# Editing a minibinder against a KilA-N domain-containing protein

The target is a KilA-N domain-containing protein from Bacteroidota.

Target sequence: MEHIFQYNNQNITFQLGNGDVMVNATQMAKPFGKTTKDYLKTQSTNELLQALSSRRKILLTDLVVVTNGGSNPGTWMHEDIALDFAQWLSIDFKLWCND

Starting binder sequence: SAEQARRFFDSVRREGVSVRRMNPIDKILLNLVMALGPDPNVPRTMADFASPRLRRKLRRYARETEEAQRQ

This is the structural model for those sequences.
Amino acid sequence: MEHIFQYNNQNITFQLGNGDVMVNATQMAKPFGKTTKDYLKTQSTNELLQALSSRRKILLTDLVVVTNGGSNPGTWMHEDIALDFAQWLSIDFKLWCND
Amino acid sequence: SAEQARRFFDSVRREGVSVRRMNPIDKILLNLVMALGPDPNVPRTMADFASPRLRRKLRRYARETEEAQRQ
Repeated sequence: MEHIFQYNNQNITFQLGNGDVMVNATQMAKPFGKTTKDYLKTQSTNELLQALSSRRKILLTDLVVVTNGGSNPGTWMHEDIALDFAQWLSIDFKLWCND
Repeated sequence: SAEQARRFFDSVRREGVSVRRMNPIDKILLNLVMALGPDPNVPRTMADFASPRLRRKLRRYARETEEAQRQ
């Protein structure tokens, strides 16, 4: 099941299907003028992905999924990494979270 | 609208809700509300996907923002 938020002619899609929540991180990043590529290339992100995969028993290919087709192409992020991604996108949000 | 945003985020924090303990959808919605600014359509649209407690706060935030913009 997909839920689409429309904001300023941009869509942000969540998939709430048969299990964990996935968010279209490509769409999520657009309002911030950032890219998922920049996030995923950092060493700290890769260390976090490895730790989540090990601790939560989730395959790396299930934490970050790239799709090229369909209605909502882009990089999709599993809920367990999405909060870190959100804090990477917005320093204000990161600071609010850490208060 | 900055005052309305402050009240909303203070209300979320005052209820003792750790962001880490929130469900994943609520966490992402809060990030988007903070980033996308004081457009009342944002919290109104997101309320449909939020947990009941956050939903009420989002709808109040949207209503208060609309009222402030009409004054």

All structures here are computer models, and every effect on binding is predicted from them, not measured.

1. What happens when the binder takes the edit K27L? Predicted binding is stronger, and this design becomes the current lead. Both side chains at this helix 2 position lie against target L83, and leucine probably suits that nonpolar neighbour better than a charged lysine does.

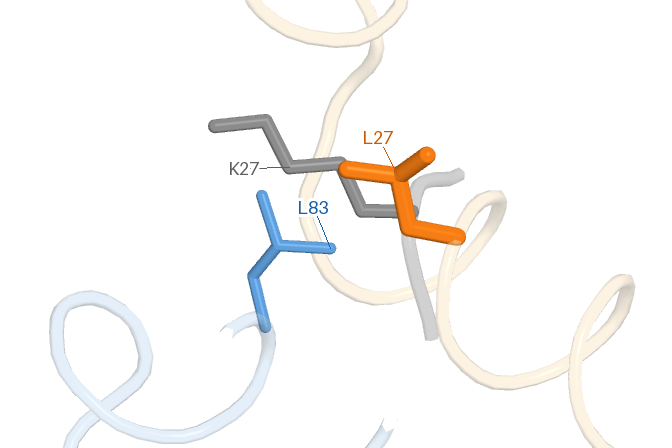
K27L beside target L83, with the old side chain in gray, the new one in orange and the target in blue. Each close-up shows one of several predicted models, with close polar atoms joined by dashes; the discussion ignores those that don't recur across predictions.

2. How does A35K/F49L fare? The pair is predicted to be very harmful and is dropped. In the current lead, A35 in helix 2 meets target F32, and F49 in helix 3 covers target H3, I4 and F5. The variant cannot be placed reliably on the target. Lysine may crowd F32, or leucine may cover less than the ring did, but this step cannot separate the two.

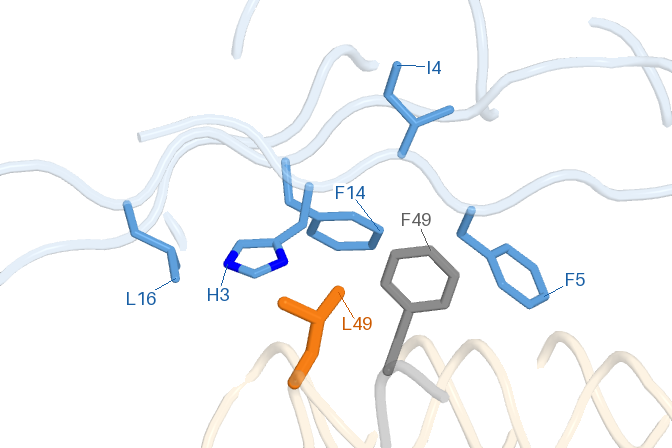
F49L with target H3, I4, F5, F14 and L16.

3. What comes of R13K/L27N? Predicted binding weakens, so the current lead stays. Binder R13, in helix 1, touches target W96 and D99 and hydrogen-bonds to their backbones, whereas lysine reaches only W96. Binder N27 still meets target L83, but with a polar amide. Either change could account for the loss.

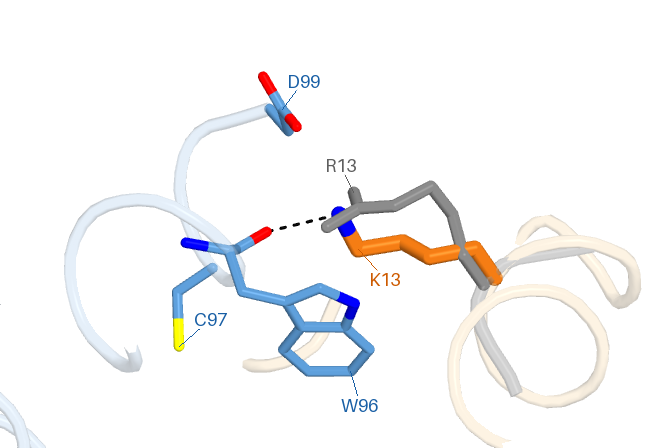
R13K with target W96, C97 and D99.

4. What does N31A do? It is predicted to be harmful and is not kept. Binder N31, in helix 2, sits against target F32, A86 and F93 and hydrogen-bonds to the A86 backbone. Alanine retains only the F93 contact and probably leaves the site underfilled. New contacts from binder D39 and V42 to target Y7 do not make up the difference.

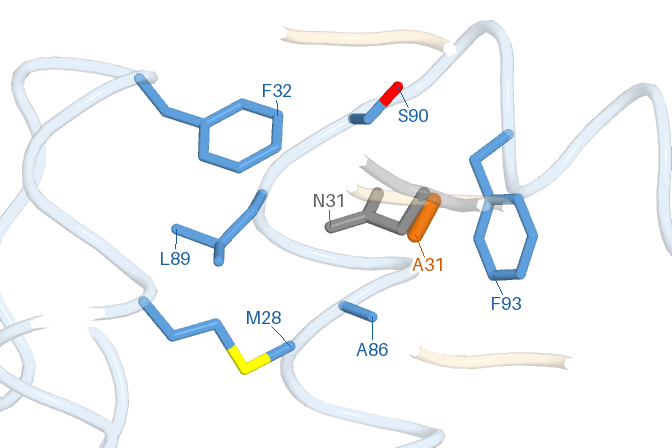
N31A among target M28, F32, A86, L89, S90 and F93.

5. And N31V, at the same position? Predicted binding is much weaker than for the current lead, which stands. No dependable bound arrangement emerges. Valine cannot make asparagine's side-chain hydrogen bond, and its short, branched shape may fit poorly between the binder helix and the target.

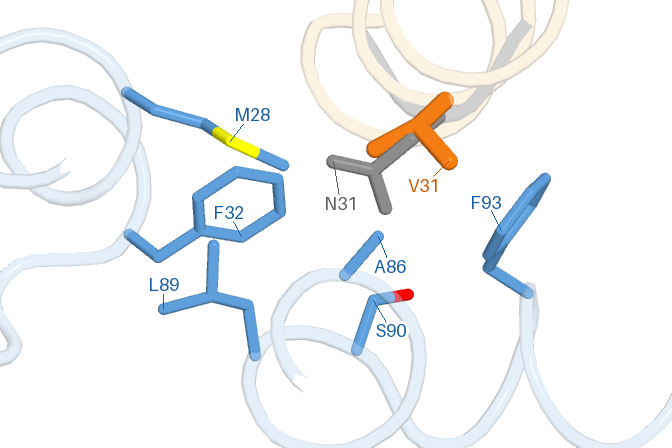
N31V laid onto the current lead's pose, with target M28, F32, A86, L89, S90 and F93.

6. Where does R13N/N31W take the design? It is predicted to do great harm and is set aside. With no trustworthy model of the complex, the cause is uncertain. Tryptophan may be too bulky for the space by target F32, A86 and F93, while asparagine may fall short of arginine's contacts with target W96 and D99.

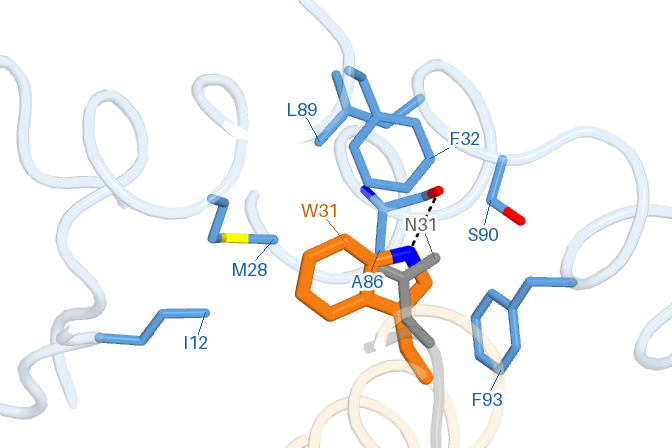
N31W among target I12, M28, F32, A86, L89, S90 and F93.

7. What is the effect of R13V alone? Predicted binding is weaker, and arginine is retained. Valine still touches target W96 but loses target D99 and the backbone hydrogen bonds. Together with the lysine and asparagine variants, this suggests that arginine's reach and hydrogen bonding matter in this binding arrangement.

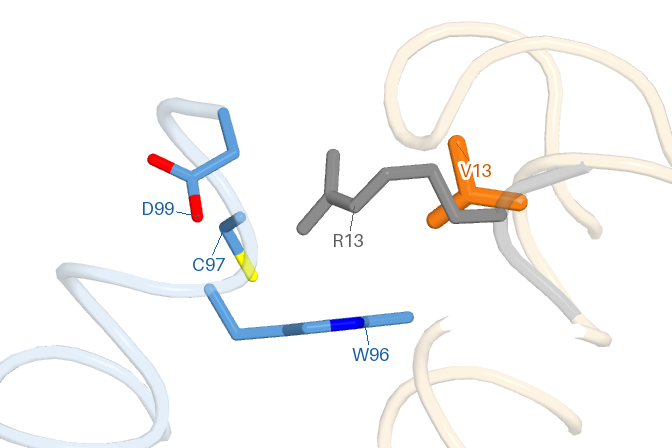
R13V with target W96, C97 and D99.

8. How does the design respond to V19A? The edit is predicted to be very harmful and is discarded. Binder V19, in helix 2, rests on target W96 and C97, and with alanine the binder finds no clear position. The lost methyl groups may supply nonpolar contact that this arrangement depends on.

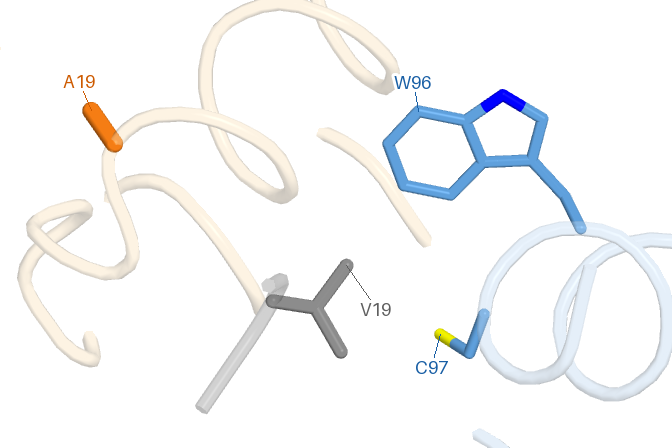
V19A laid onto the current lead's pose, with target W96 and C97.

9. What about L29S/N31L, both in helix 2? Predicted binding strengthens, and both edits join the current lead. Binder L31 keeps the contacts with target F32, A86 and F93 while giving up the hydrogen bond. Binder S29 grazes target F5, where L29 had no consistent partner. Leucine may fill the nonpolar site at position 31 better than short alanine, branched valine or bulky tryptophan, though the gain cannot be assigned to either edit alone.

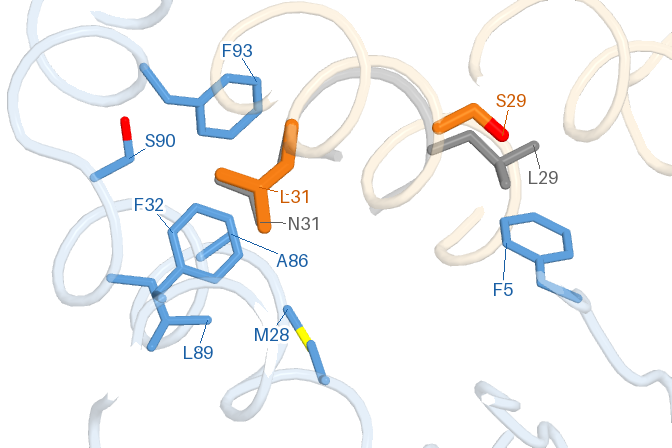
L29S/N31L with target F5, M28, F32, A86, L89, S90 and F93.

10. What follows from D10E/Y61L? The pair is predicted to be harmful and is left out. Neither binder position, 10 in helix 1 or 61 in helix 4, holds a lasting target contact before or after. Elsewhere, binder P24 and I28 pick up target F14 and I12 respectively, and binder F49 loses target I4. These changes do not explain the result.

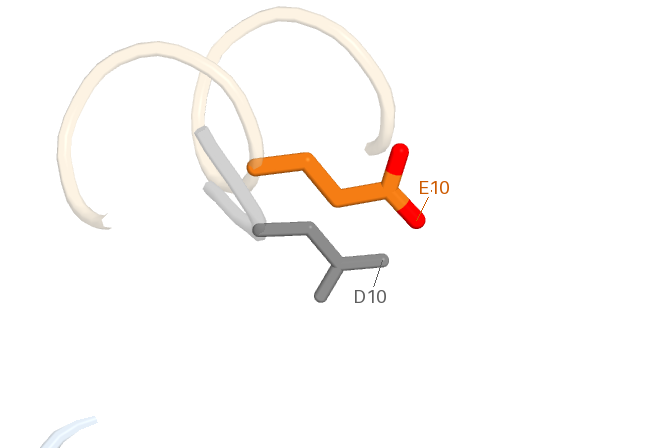
D10E, with no target residue near enough to draw.

11. How does L31A/L36G turn out? Predicted binding falls sharply, so both leucines stay. In helix 2 of the current lead, L31 meets target F32, A86 and F93, and L36 meets target Y7. The variant has no reliable placement. Both edits remove nonpolar surface, and glycine may also loosen the end of the helix.

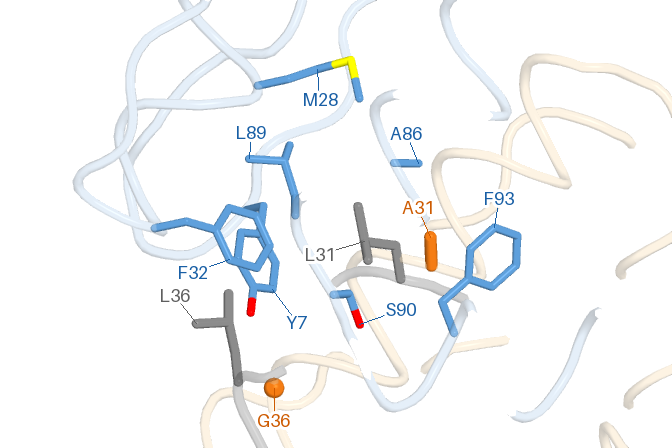
L31A/L36G with target Y7, M28, F32, A86, L89, S90 and F93.

12. What does P24F/Y61L bring? Predicted binding is much stronger, making this the current lead. Binder F24, in helix 2, keeps proline's contacts with target V21 and E79 and adds A82. The binder also shifts: L61 now meets target W96, binder F9 and V12 leave that residue, and binder R13 loses its hydrogen bond there. Binder F8 settles against target H3, I4 and F5. Since Y61L was also in the unfavourable pair of step 10, its value may depend on the new arrangement, which the larger ring at position 24 could encourage.

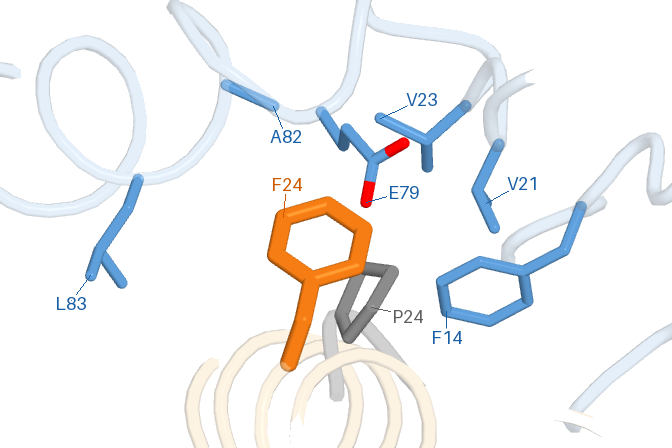
P24F among target F14, V21, V23, E79, A82 and L83.

13. What happens with F8I/S11Y/F24D? The combination is predicted to be severely harmful and is rejected. The current lead uses F8 against target H3, I4, F5 and F14, and S11, also in helix 1, for a hydrogen bond to H3. The variant yields no credible complex. Aspartate at 24 would replace a ring with a negative charge near target E79, but the smaller isoleucine or bulkier tyrosine could also be responsible.

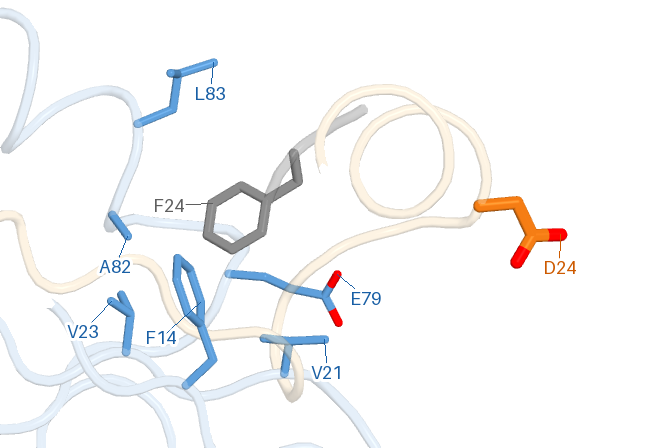
F24D laid onto the current lead's pose, with target F14, V21, V23, E79, A82 and L83.

14. How does E3A/N23D/P43L compare? It is predicted to be helpful, and all three edits are carried forward. These binder positions, in helices 1, 2 and 3 respectively, make no persistent target contact in either design. Binder F9 gains target F5, while binder M34 loses target W96. The contacts offer no clear explanation, though the edits might steady the binder's own helices.

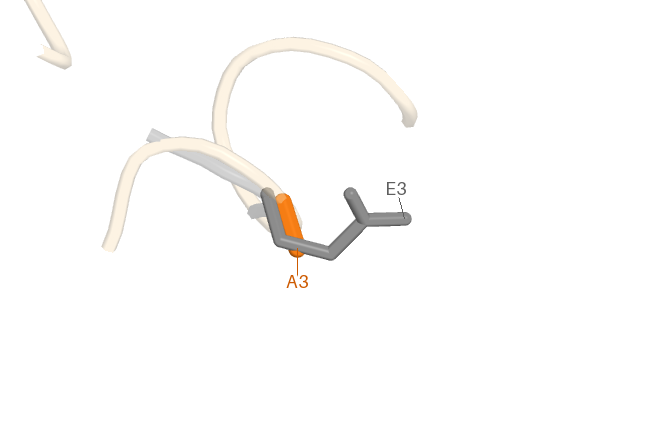
E3A, with no target residue near enough to draw.

15. What does P38W/D39N do in the loop after helix 2? Predicted binding is far weaker, and the current lead is unchanged. Binder D39 lies against target Y7 and makes a backbone hydrogen bond with it, whereas N39 only brushes it. Binder W38 loses proline's light touch on Y7. Binder F9 and E15 also lose target F5 and M1 respectively, so a disturbed loop may unsettle the wider interface.

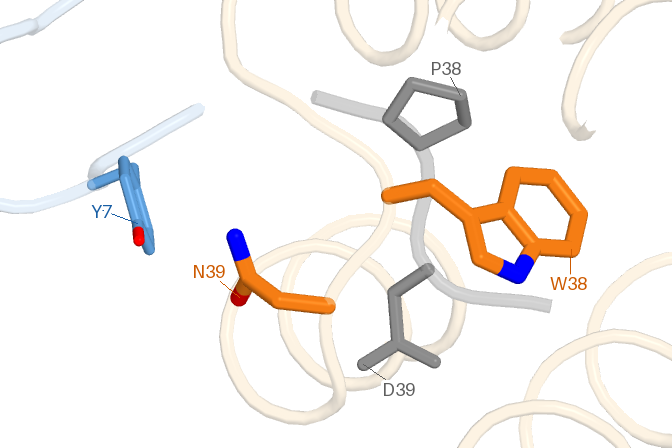
P38W/D39N beside target Y7.

16. And P38L by itself? It is predicted to be harmless but brings no clear gain, so proline stays. Both side chains only skim target Y7, although binder D39 loses its backbone hydrogen bond to that residue. Neither the proline nor that bond seems essential, which points to the bulky tryptophan, D39N or their combination as the trouble in step 15.

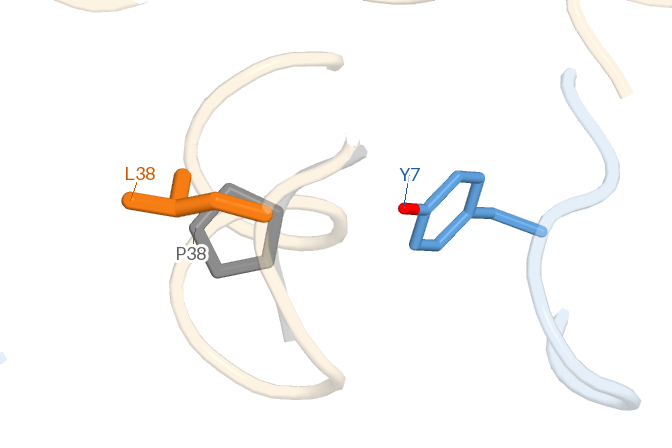
P38L beside target Y7.

The best design overall comes from step 14. It carries E3A/N23D/P24F/K27L/L29S/N31L/P43L/Y61L, and its predicted binding is much stronger than that of the starting design.

Final binder sequence: SAAQARRFFDSVRREGVSVRRMDFIDLISLLLVMALGPDPNVLRTMADFASPRLRRKLRRLARETEEAQRQ

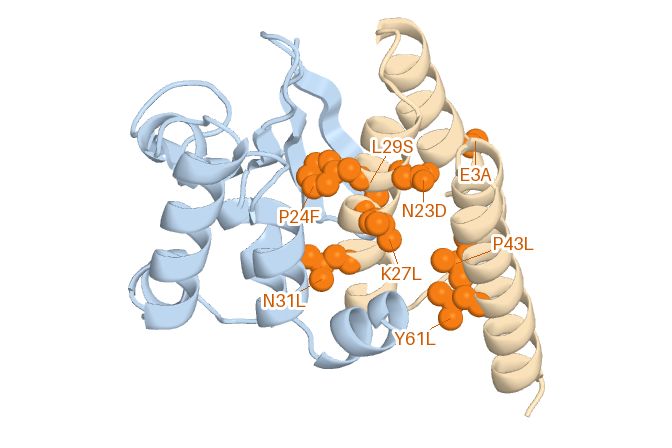
The final complex, with the target in pale blue, the binder in pale orange and side chains that differ from the start as orange spheres.

What, then, does this target want from a binder? The predictions favour a largely nonpolar face on helix 2. That face places phenylalanine at binder position 24 against target V21, E79 and A82, leucine at 27 against target L83, and leucine at 31 among target M28, F32, A86 and F93. Of these, only the gain at 27 is isolated by a single edit. Binder I28, L32, A35 and L36 extend the same surface.

Around it, the final model sets binder F8 along target H3 to F5, with binder S11 and E15 hydrogen-bonding to H3, and holds the binder loop at D39 against target Y7. Target W96 is covered in both arrangements, finally by binder L30, L54, L58 and L61. Arginines supply salt bridges, from binder R21 to target D20 and E79 and from binder R60 to target D99.

The predictions argue against alanine or valine at binder position 31 and, in the earlier arrangement, against shortening R13 or V19. With less certainty, because the edits came in groups, they also disfavour charge at 24 or 35, asparagine at 27, tryptophan at 31, glycine at 36, replacing F8 and S11, and P38W/D39N in the loop.